Substitutions in a minibinder against a Gfo/Idh/MocA family oxidoreductase

The target was a Gfo/Idh/MocA family oxidoreductase from Bacteriovoracales, possibly a single domain of it: MSKVKVASIGYGHLGQWHAQKAYNLDNCELIAIVEPFAANQEKANEKYPDIKVVSDIKEVIGEIDAAVIATPTSFHFEIAKFLLQEGKHVFCEKPVTVTVEEAKDLKIIASEKGVKLQVGHSERCHQVWERLEEFKDITANSSVATIVRNSPFKGRAADVGVVEDLMIHDLDLALMLFGKPKSIRAYGMKVLTDKFDHVKALLSYGDRLVTIENSRNDVKTERSVQINSAKGILRVDLLNNKASYSTDIKAGEEQVINEFDYEKRDHLLIEQERFYNSILNNTKEFVTIDDGIAAMELIAAVNESLEKNIEVELN

The starting design was a 69-residue minibinder: MKLEDLTPEDRERLEDYVEDEIGPPATEENLEILHDDLMLEFNQAWIQEYGEEPDPDSEEFREYLKKYL

In silico complex, binder last:
Amino acid sequence: MSKVKVASIGYGHLGQWHAQKAYNLDNCELIAIVEPFAANQEKANEKYPDIKVVSDIKEVIGEIDAAVIATPTSFHFEIAKFLLQEGKHVFCEKPVTVTVEEAKDLKIIASEKGVKLQVGHSERCHQVWERLEEFKDITANSSVATIVRNSPFKGRAADVGVVEDLMIHDLDLALMLFGKPKSIRAYGMKVLTDKFDHVKALLSYGDRLVTIENSRNDVKTERSVQINSAKGILRVDLLNNKASYSTDIKAGEEQVINEFDYEKRDHLLIEQERFYNSILNNTKEFVTIDDGIAAMELIAAVNESLEKNIEVELN
Amino acid sequence: MKLEDLTPEDRERLEDYVEDEIGPPATEENLEILHDDLMLEFNQAWIQEYGEEPDPDSEEFREYLKKYL
């Protein structure tokens, strides 16, 4: 059975988690860990004495088929560009680049080289999304959906707003479920910091309205998706791995509600495994560069709407 | 400061972050990875700023956790 020969790039906590997944997966072989800083190299050598630890990807470029990039975002573009130009498959953590223009450049190189470029939008890894075909009458006929990510204030990322810190996840979920909206109108408040701490974004599809509420000024954590249609209602509790769906909505009739739990799983393991399967089977990436670009474009549109107090068209 | 020395509140910060990035449950191993990485980052930033080792049980590390988790 063929295995994808992979380097894991970056050995901060995110890189350590990704190296762990690559080390344990059956459809890849971890060839090297790439980390320039001595303290992190020492950790990698202690943890994985049988794995090569190098300072520069160029030292192992001839030994690998693919790489996983889990560095700080500012390093993503140059590392990914080099790898793609060398004909290597790339998995890159979100956001894929600092700018949309950089992401578009990577798309062109990946297309020209005929290699895979997957983006690490891990919210797509919830097991419940594998059951979407069961709910296609609800999702395809939906007129309203509501995505919520609310939390208590913990002080995290106070130098940015909830759009940058949280909303990329829910914008990616909206992209997965419904595709690109036609327009976005967002409203926000600076409640606890000098950044937007509570934001409500309205994504219009014409015949569908999707709302996203993100906050860090609540008493409890909530992470949920609700999809409303005449064919029923699907509700997913992403925090507790629970879901429910109802029967058709008819005036004066009580709806039957069916509840189920769905599997908790390691999202980093899943996204890497699917990356390697896309290479081995020559199938489309689990999360494409187009998906990554679209998520970045939606973030920009939300921010523009907040700053200019306008509805932003996404043509 | 070791992972087991964290207050329940600070440990919950780590658990929430791990579950956001990986998914539930936050395993002890993944919590240790996060904690040790942040401790290393904090210690290096402290030494760069002040030229000396921080107190290993410092309230400043707890403030660092609140800032990044």
């Amino acid at each position: 059975m063929s295995k994808v020969k992979v380097a894991s790039i970056g050995y901060g906590h995110l890189g350590q988690w990704h190296a762990q997944k690559a080390y344990n997966l059956d459809n890849c072989e971890l060839i090297a860990i790439v980390e320039p800083f001595a303290a992190n190299q020492e950790k990698a050598n202690e943890k994985y004495p049988d794995i090569k630890v190098v300072s520069d990807i160029k030292e192992v470029i001839g030994e690998i088929d693919a790489a996983v990039i889990a560095t700080p975002t500012s390093f993503h573009f140059e590392i990914a560009k080099f790898l793609l130009q060398e004909g290597k498959h790339v998995f890159c953590e979100k956001p894929v680049t600092v700018t949309v223009e950089e992401a578009k450049d990577l798309k062109i190189i990946a297309s020209e080289k005929g290699v895979k470029l997957q983006v690490g939008h891990s919210e797509r890894c919830h097991q419940v999304w594998e059951r979407l075909e069961e709910f296609k009458d609800i999702t395809a006929n939906s007129s309203v959906a509501t995505i919520v990510r609310n939390s208590p204030f913990k002080g995290r990322a106070a130098d940015v707003g909830v759009v940058e810190d949280l909303m990329i996840h829910d914008l990616d979920l909206a992209l997965m479920l419904f595709g690109k909206p036609k327009s976005i109108r967002a409203y926000g408040m600076k409640v606890l910091t000098d950044k937007f701490d509570h934001v409500k974004a309205l994504l219009s599809y014409g015949d569908r309205l999707v709302t996203i509420e993100n906050s860090r000024n609540d008493v409890k954590t909530e992470r949920s998706v609700q999809i409303n249609s005449a064919k029923g209602i699907l509700r997913v509790d992403l925090l507790n791995n629970k879901a429910s769906y109802s029967t058709d909505i008819k005036a004066g009739e009580e709806q039957v509600i069916n509840e189920f739990d769905y599997e908790k799983r390691d999202h980093l393991l899943i996204e890497q495994e699917r990356f390697y399967n896309s290479i081995l089977n020559n199938t489309k990436e689990f999360v494409t560069i187009d998906d990554g670009i679209a998520a970045m474009e939606l973030i920009a549109a939300v921010n523009e709407s907040l700053e200019k107090n306008i509805e932003v068209e996404l043509n | 400061m070791k992972l087991e020395d964290l207050t329940p509140e600070d440990r919950e910060r780590l658990e929430d972050y791990v579950e956001d990035e990986i998914g539930p449950p936050a395993t002890e191993e993944n919590l240790e990875i996060l904690h040790d990485d942040l401790m290393l980052e904090f210690n290096q930033a402290w030494i760069q700023e002040y030229g000396e080792e921080p107190d290993p049980d410092s309230e400043e590390f707890r403030e660092y956790l609140k800032k990044y988790l």

The site comprised a helical face of the target bearing His13, Gln16, Trp17 and Gln20, a basic region containing Arg149, Lys154, Arg156 and Arg223, and the stretch from Lys264 to Leu268. Binder residues Tyr17, Val18, Glu21 and Ile22 in helix 1, and Ile33 and Leu34 in helix 2, gathered around target Trp17, while helix 3 met the backbone of target Arg156 and Ala157. Every structure, gain, loss and neutral effect described here was a computational estimate, not a measurement. Each variant was built on and compared with the current lead, initially the starting design.

The first variant was p.Tyr17Leu/p.Ile33Met. Binder Tyr17 had hydrogen-bonded to target His13 and lain against both His13 and Trp17, while Ile33 touched those two residues and Gln16. The pair was predicted to be severely harmful, and no reliable binding mode emerged. Leucine lacks tyrosine's ring and hydroxyl, and methionine is more flexible than isoleucine, so either could have loosened the fit around the target's rings.

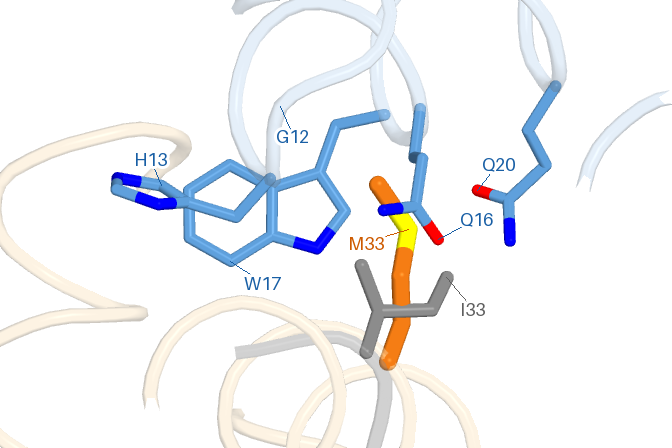
Binder p.Ile33Met, overlaid on the earlier pose, near target His13, Gln16 and Trp17, with the old side chain gray, the new one orange and target residues blue. In every panel, a dashed line is a polar contact in that particular model; a bond that most other predictions lack is treated as absent in the text.

In p.Pro24Leu/p.Asp37Val, the loop residue Pro24 had touched target Lys264, and Asp37 in helix 2 had contacted Gly12 and hydrogen-bonded to His13, including its backbone. This variant was predicted to bind more weakly. The binder shifted, placing Leu24 against target Trp17 and Asp266 to Leu268, and Val37 against His13 and Gln16. Valine's side chain cannot form hydrogen bonds, and binder Tyr17 also lost its hold on His13. Poorer anchoring there was a plausible cause, although the two substitutions were not separated.

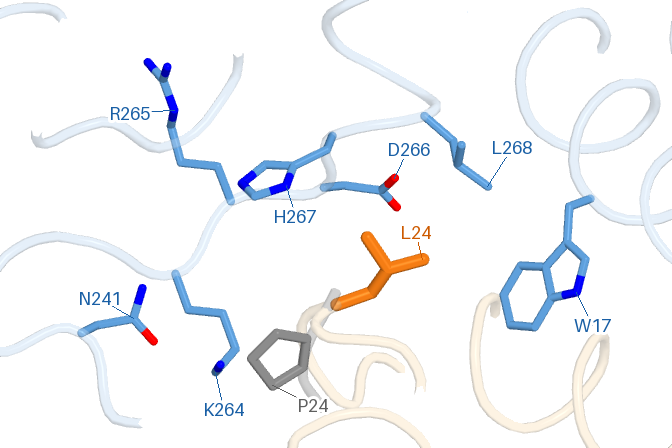
Binder p.Pro24Leu with target Trp17 and Lys264 to Leu268.

The variant p.Asp20Glu/p.Ile22Val altered helix 1, where Asp20 had formed a salt bridge with target Arg223, and Ile22 had touched Trp17, Asp266 and Leu268 and bonded to the His267 backbone. It was predicted to be harmless but brought no gain. Glu20 paired with target Arg149 and Arg156 and hydrogen-bonded to His169, while Val22 kept most of the isoleucine's contacts. Binder Asn30 lost its hydrogen bond to target Gln20. Preserving charge at one position and branched hydrophobic character at the other probably explained the tolerance.

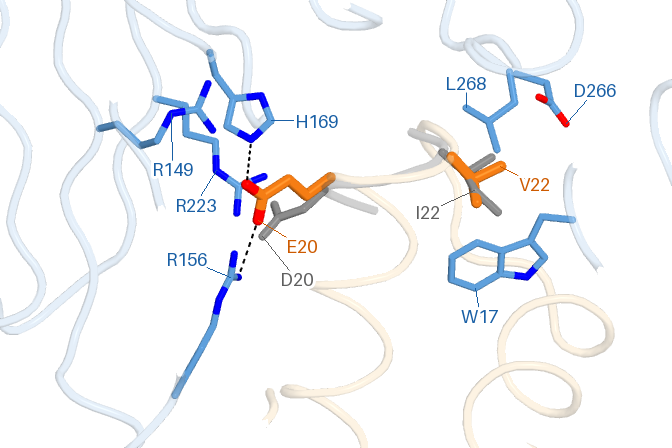
Binder p.Asp20Glu/p.Ile22Val among target Trp17, Arg149, Arg156, His169, Arg223 and Leu268.

In p.Asp20Glu/p.Lys67Gly, the same partner of target Arg223 was changed along with Lys67 in helix 3, whose backbone had bonded to that of target Ala157. The combination was predicted to diminish binding sharply, leaving the binder's placement uncertain. Glycine retains the backbone atoms needed for that bond, so the contacts offered no explanation, but its flexibility may have unsettled the end of the helix.

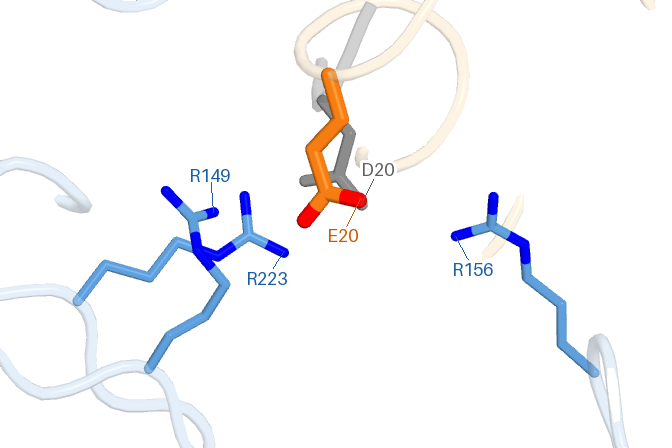
Binder p.Asp20Glu, overlaid on the earlier pose, beside target Arg149, Arg156 and Arg223.

The substitution p.Leu38Phe affected a helix 2 residue with no consistent target contact. It was predicted to be very harmful, and the complex could not be modelled with confidence. Since leucine had no interface contact to lose, the larger ring may have disturbed the binder's own packing or its approach to the target.

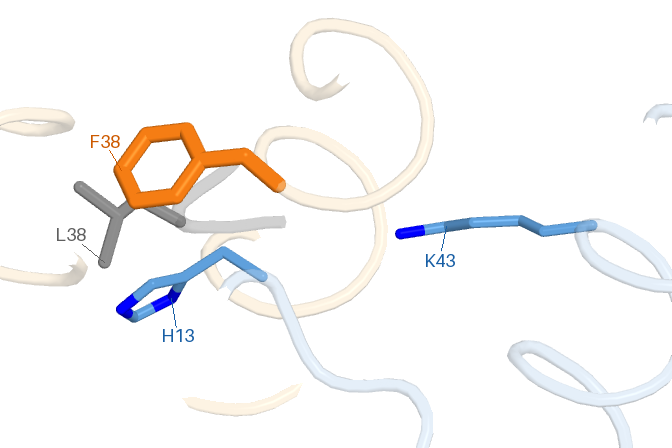
Binder p.Leu38Phe, overlaid on the earlier pose, near target His13 and Lys43.

At the C terminus, p.Lys66Gln/p.Leu69Tyr replaced a lysine whose backbone had bonded to that of target Arg156 and a leucine that only grazed Lys154 and Arg156. Binding was predicted to be weaker. Neither new residue kept steady contact with the target, and binder Tyr17 lost its hydrogen bond to His13 and its contact with Trp17. A change at the tail thus appeared to reach the central interface, although which substitution was responsible remained unclear.

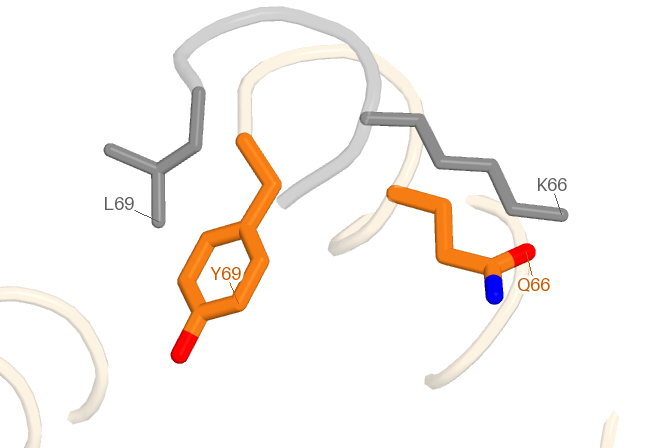
Binder p.Lys66Gln/p.Leu69Tyr, with the earlier binder overlaid on the new pose and no target residue close enough to be drawn.

On its own, p.Asp20Glu lengthened the acid that had paired with target Arg223. Its effect was predicted to be neutral. Glu20 kept that salt bridge and added one to Arg156, while binder Asn30 again lost its bond to target Gln20. The basic region evidently accepted either acid, which pointed to Gly67 as the likelier liability in the earlier pairing.

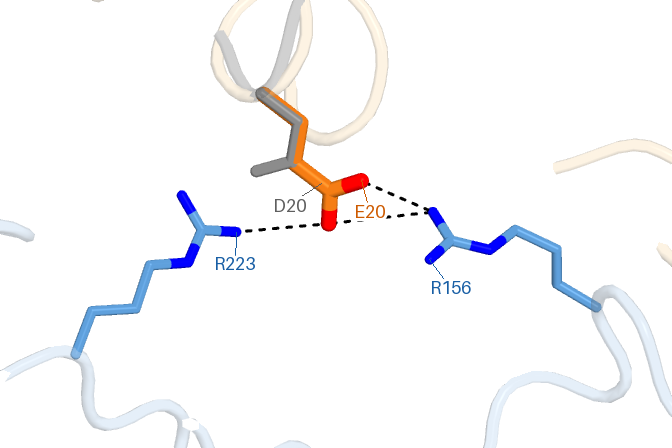
Binder p.Asp20Glu with target Arg156 and Arg223.

The variant p.Leu40Lys placed a charge in helix 2 where leucine had touched target Ala39. It was predicted to leave binding about the same. Lys40 lay against target Lys43 and formed a salt bridge with Glu46, but the binder shifted, and Ile22 and Pro24 lost contacts with Asp266, His267 and Lys264. Gains and losses may have cancelled.

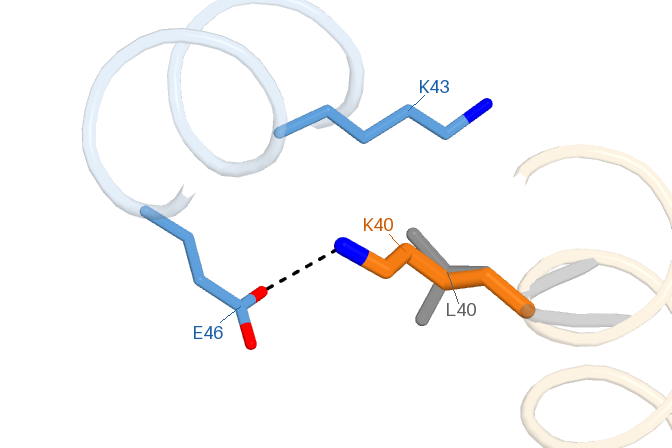
Binder p.Leu40Lys beside target Lys43 and Glu46, with the earlier binder overlaid on the new pose.

In p.Asp20Thr/p.Asp37Gln, the acids that had engaged target Arg223 and His13 both became neutral. This variant was predicted to bind much more weakly. In a shifted pose, Thr20 made a backbone hydrogen bond to Arg223 and touched Leu239, while Gln37 bonded to His13 and Trp17. The Asp20 salt bridge was gone, as were the links from binder Asp16 to target Lys154 and from Tyr17 to His13. Hydrogen bonds may have been poor replacements for negative charge beside so basic a surface.

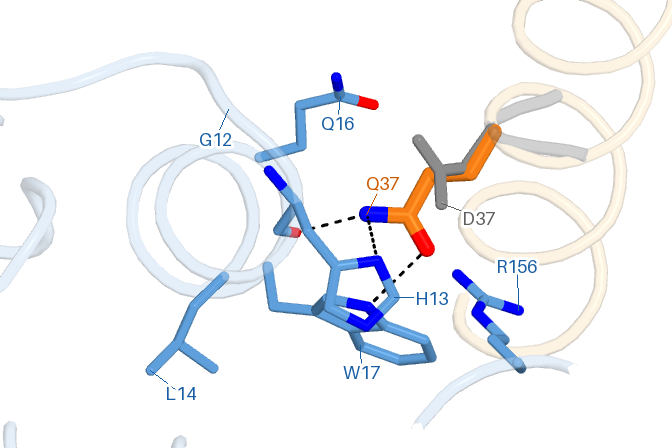
Binder p.Asp37Gln near target Gly12, His13, Trp17 and Arg156, with the earlier binder overlaid on the new pose.

The substitution p.Asn30Ser shortened a helix 2 residue that had touched target Trp17, bonded to it through the backbone and hydrogen-bonded to Gln20. It was predicted to diminish binding greatly, with no dependable arrangement of the two chains. The Gln20 bond had already proved dispensable, so serine's small size or an effect on the local helix was a likelier cause.

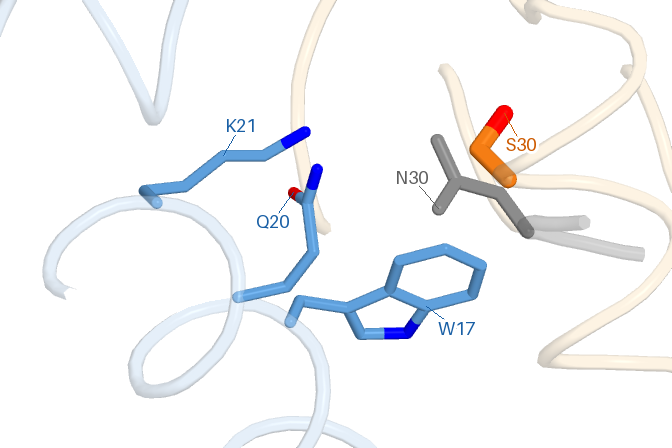
Binder p.Asn30Ser near target Trp17, Gln20 and Lys21.

The variant p.Asp20Glu/p.Pro24Leu combined changes at the residues that had contacted target Arg223 and Lys264. It was predicted to boost binding and became the current lead. Glu20 held Arg223 through a salt bridge and a backbone hydrogen bond and touched Leu239, while Leu24 settled against Trp17 and Leu268. Binder Glu19 gained a salt bridge to target Lys264, and Glu21 left Trp17 for Lys94 and Arg156. Because Glu20 alone had been neutral, Leu24 probably contributed, through hydrophobic contact or a freer loop, though it may have needed Glu20. This also cast suspicion on Val37 in the earlier Leu24 variant.

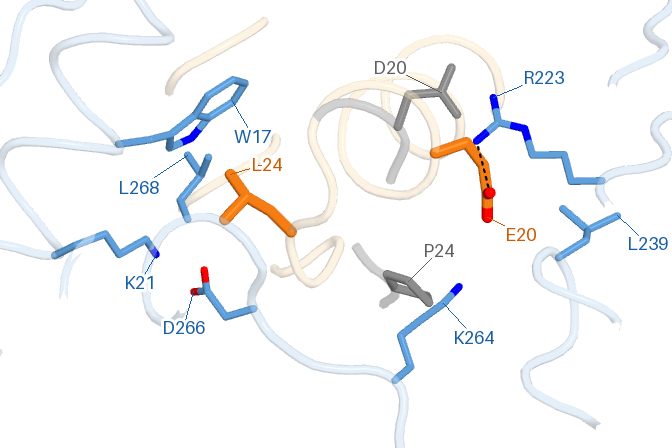
Binder p.Asp20Glu/p.Pro24Leu with target Trp17, Arg223, Leu239, Lys264 and Leu268.

On this background, p.Leu38Phe again replaced a leucine without a consistent target partner. The change was predicted to be harmful. Phe38 reached target Arg156, but binder Glu21 now sat close to the like-charged target Asp165. That repulsion, or strain from the larger ring, may have outweighed the added contact.

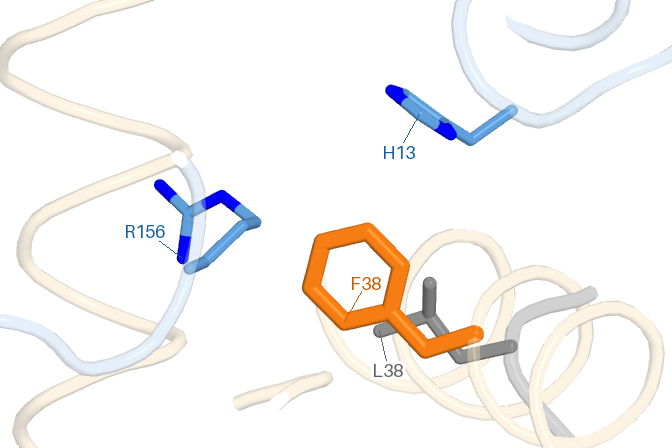
Binder p.Leu38Phe with target His13 and Arg156.

The substitution p.Asn30Asp changed a residue that, in the current lead, only brushed target Trp17 and Gln20. The variant was predicted to bind more tightly and took over as the current lead. Asp30 itself made only marginal contact with Trp17, so its own contacts did not explain the gain. Elsewhere, binder Tyr17 regained its packing against His13, Glu21 gave up its salt bridges and returned to Trp17, and Glu20 added a salt bridge to Arg156. Unlike serine, aspartate preserves asparagine's size and shape, and its charge may have helped to seat the binder.

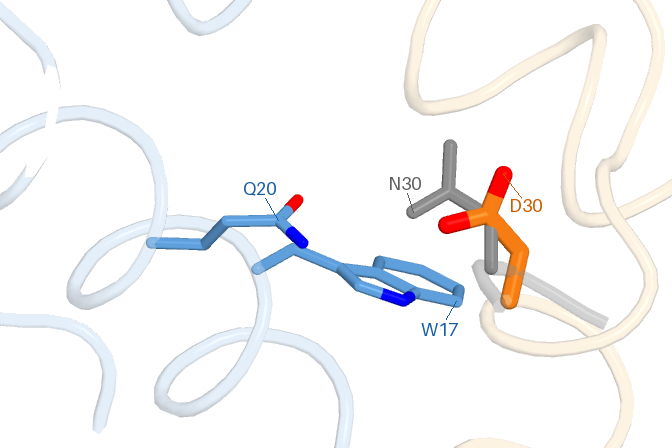
Binder p.Asn30Asp near target Trp17 and Gln20.

In p.Gln44Gly, a helix 2 side chain that had rested against target Phe37 was removed. This was predicted to be harmless, with no advantage, and was not retained. Gly44 made no steady contact, suggesting that this peripheral interaction contributed little.

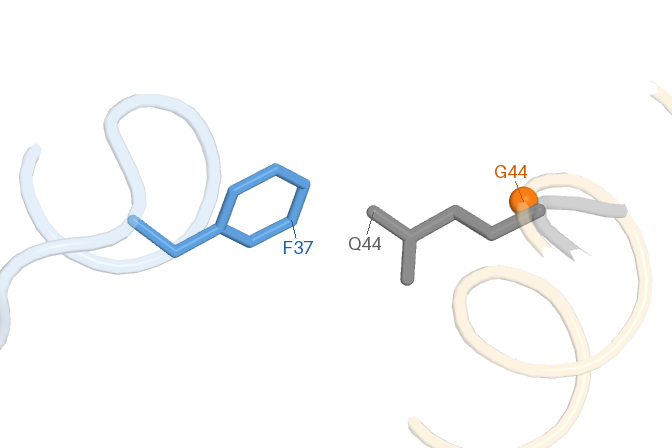
Binder p.Gln44Gly beside target Phe37.

The variant p.Glu19Phe/p.Glu20Gln replaced the salt-bridge partner of target Lys264 and the acid shared by Arg149, Arg156 and Arg223. It was predicted to diminish binding. Phe19 lay against Lys264, and Gln20 hydrogen-bonded to Arg223 and touched Leu239, but the salt bridges at both positions disappeared. Binder Tyr17 and Glu21 also lost packing against His13 and Trp17, respectively. Loss of charge complementarity was a likely reason, although neither substitution was examined alone.

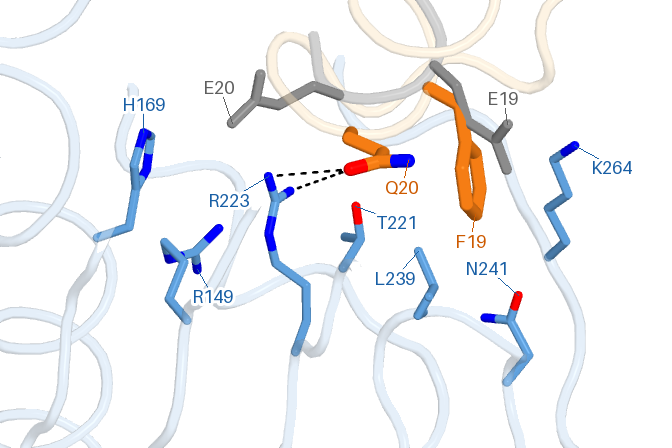
Binder p.Glu19Phe/p.Glu20Gln with target Arg149, Arg223, Leu239 and Lys264.

The best design overall carried p.Asp20Glu/p.Pro24Leu/p.Asn30Asp and was predicted to bind much more tightly than the starting design, with a confidently modelled interface: MKLEDLTPEDRERLEDYVEEEIGLPATEEDLEILHDDLMLEFNQAWIQEYGEEPDPDSEEFREYLKKYL

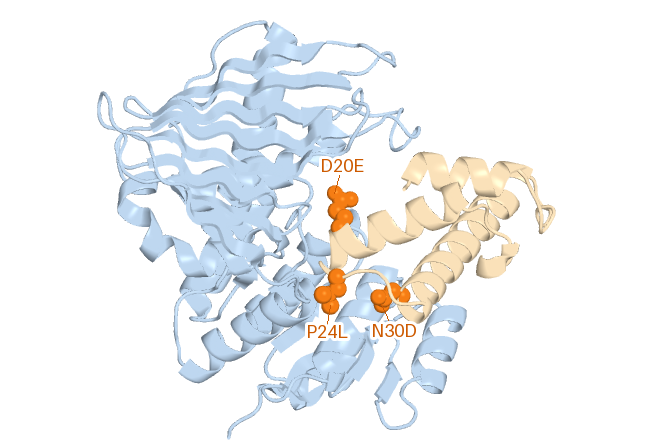
The final complex, with the target pale blue, the binder pale orange and the side chains that differ from the start as orange spheres.

Taken together, the predictions favored a binder that enclosed target His13 and Trp17 with aromatic Tyr17 and hydrophobic Val18, Ile22, Ile33 and Leu34, and used Asp37 to hydrogen-bond to His13. They favored acids at binder positions 16, 19 and 20, facing target Lys154, Lys264 and the arginine cluster, respectively. Leucine at position 24, which finally lay along target Lys264 to Asp266, was favored together with Glu20, as was aspartate at position 30. Lys40, Gly44 and, alongside Glu20, Val22 were tolerated without benefit. The clearest choices to avoid were Ser30 and Phe38. On the less direct evidence of paired substitutions, the predictions also disfavored neutralizing the acids at positions 19, 20 and 37, replacing Tyr17 and Ile33 together, and disturbing the end of helix 3.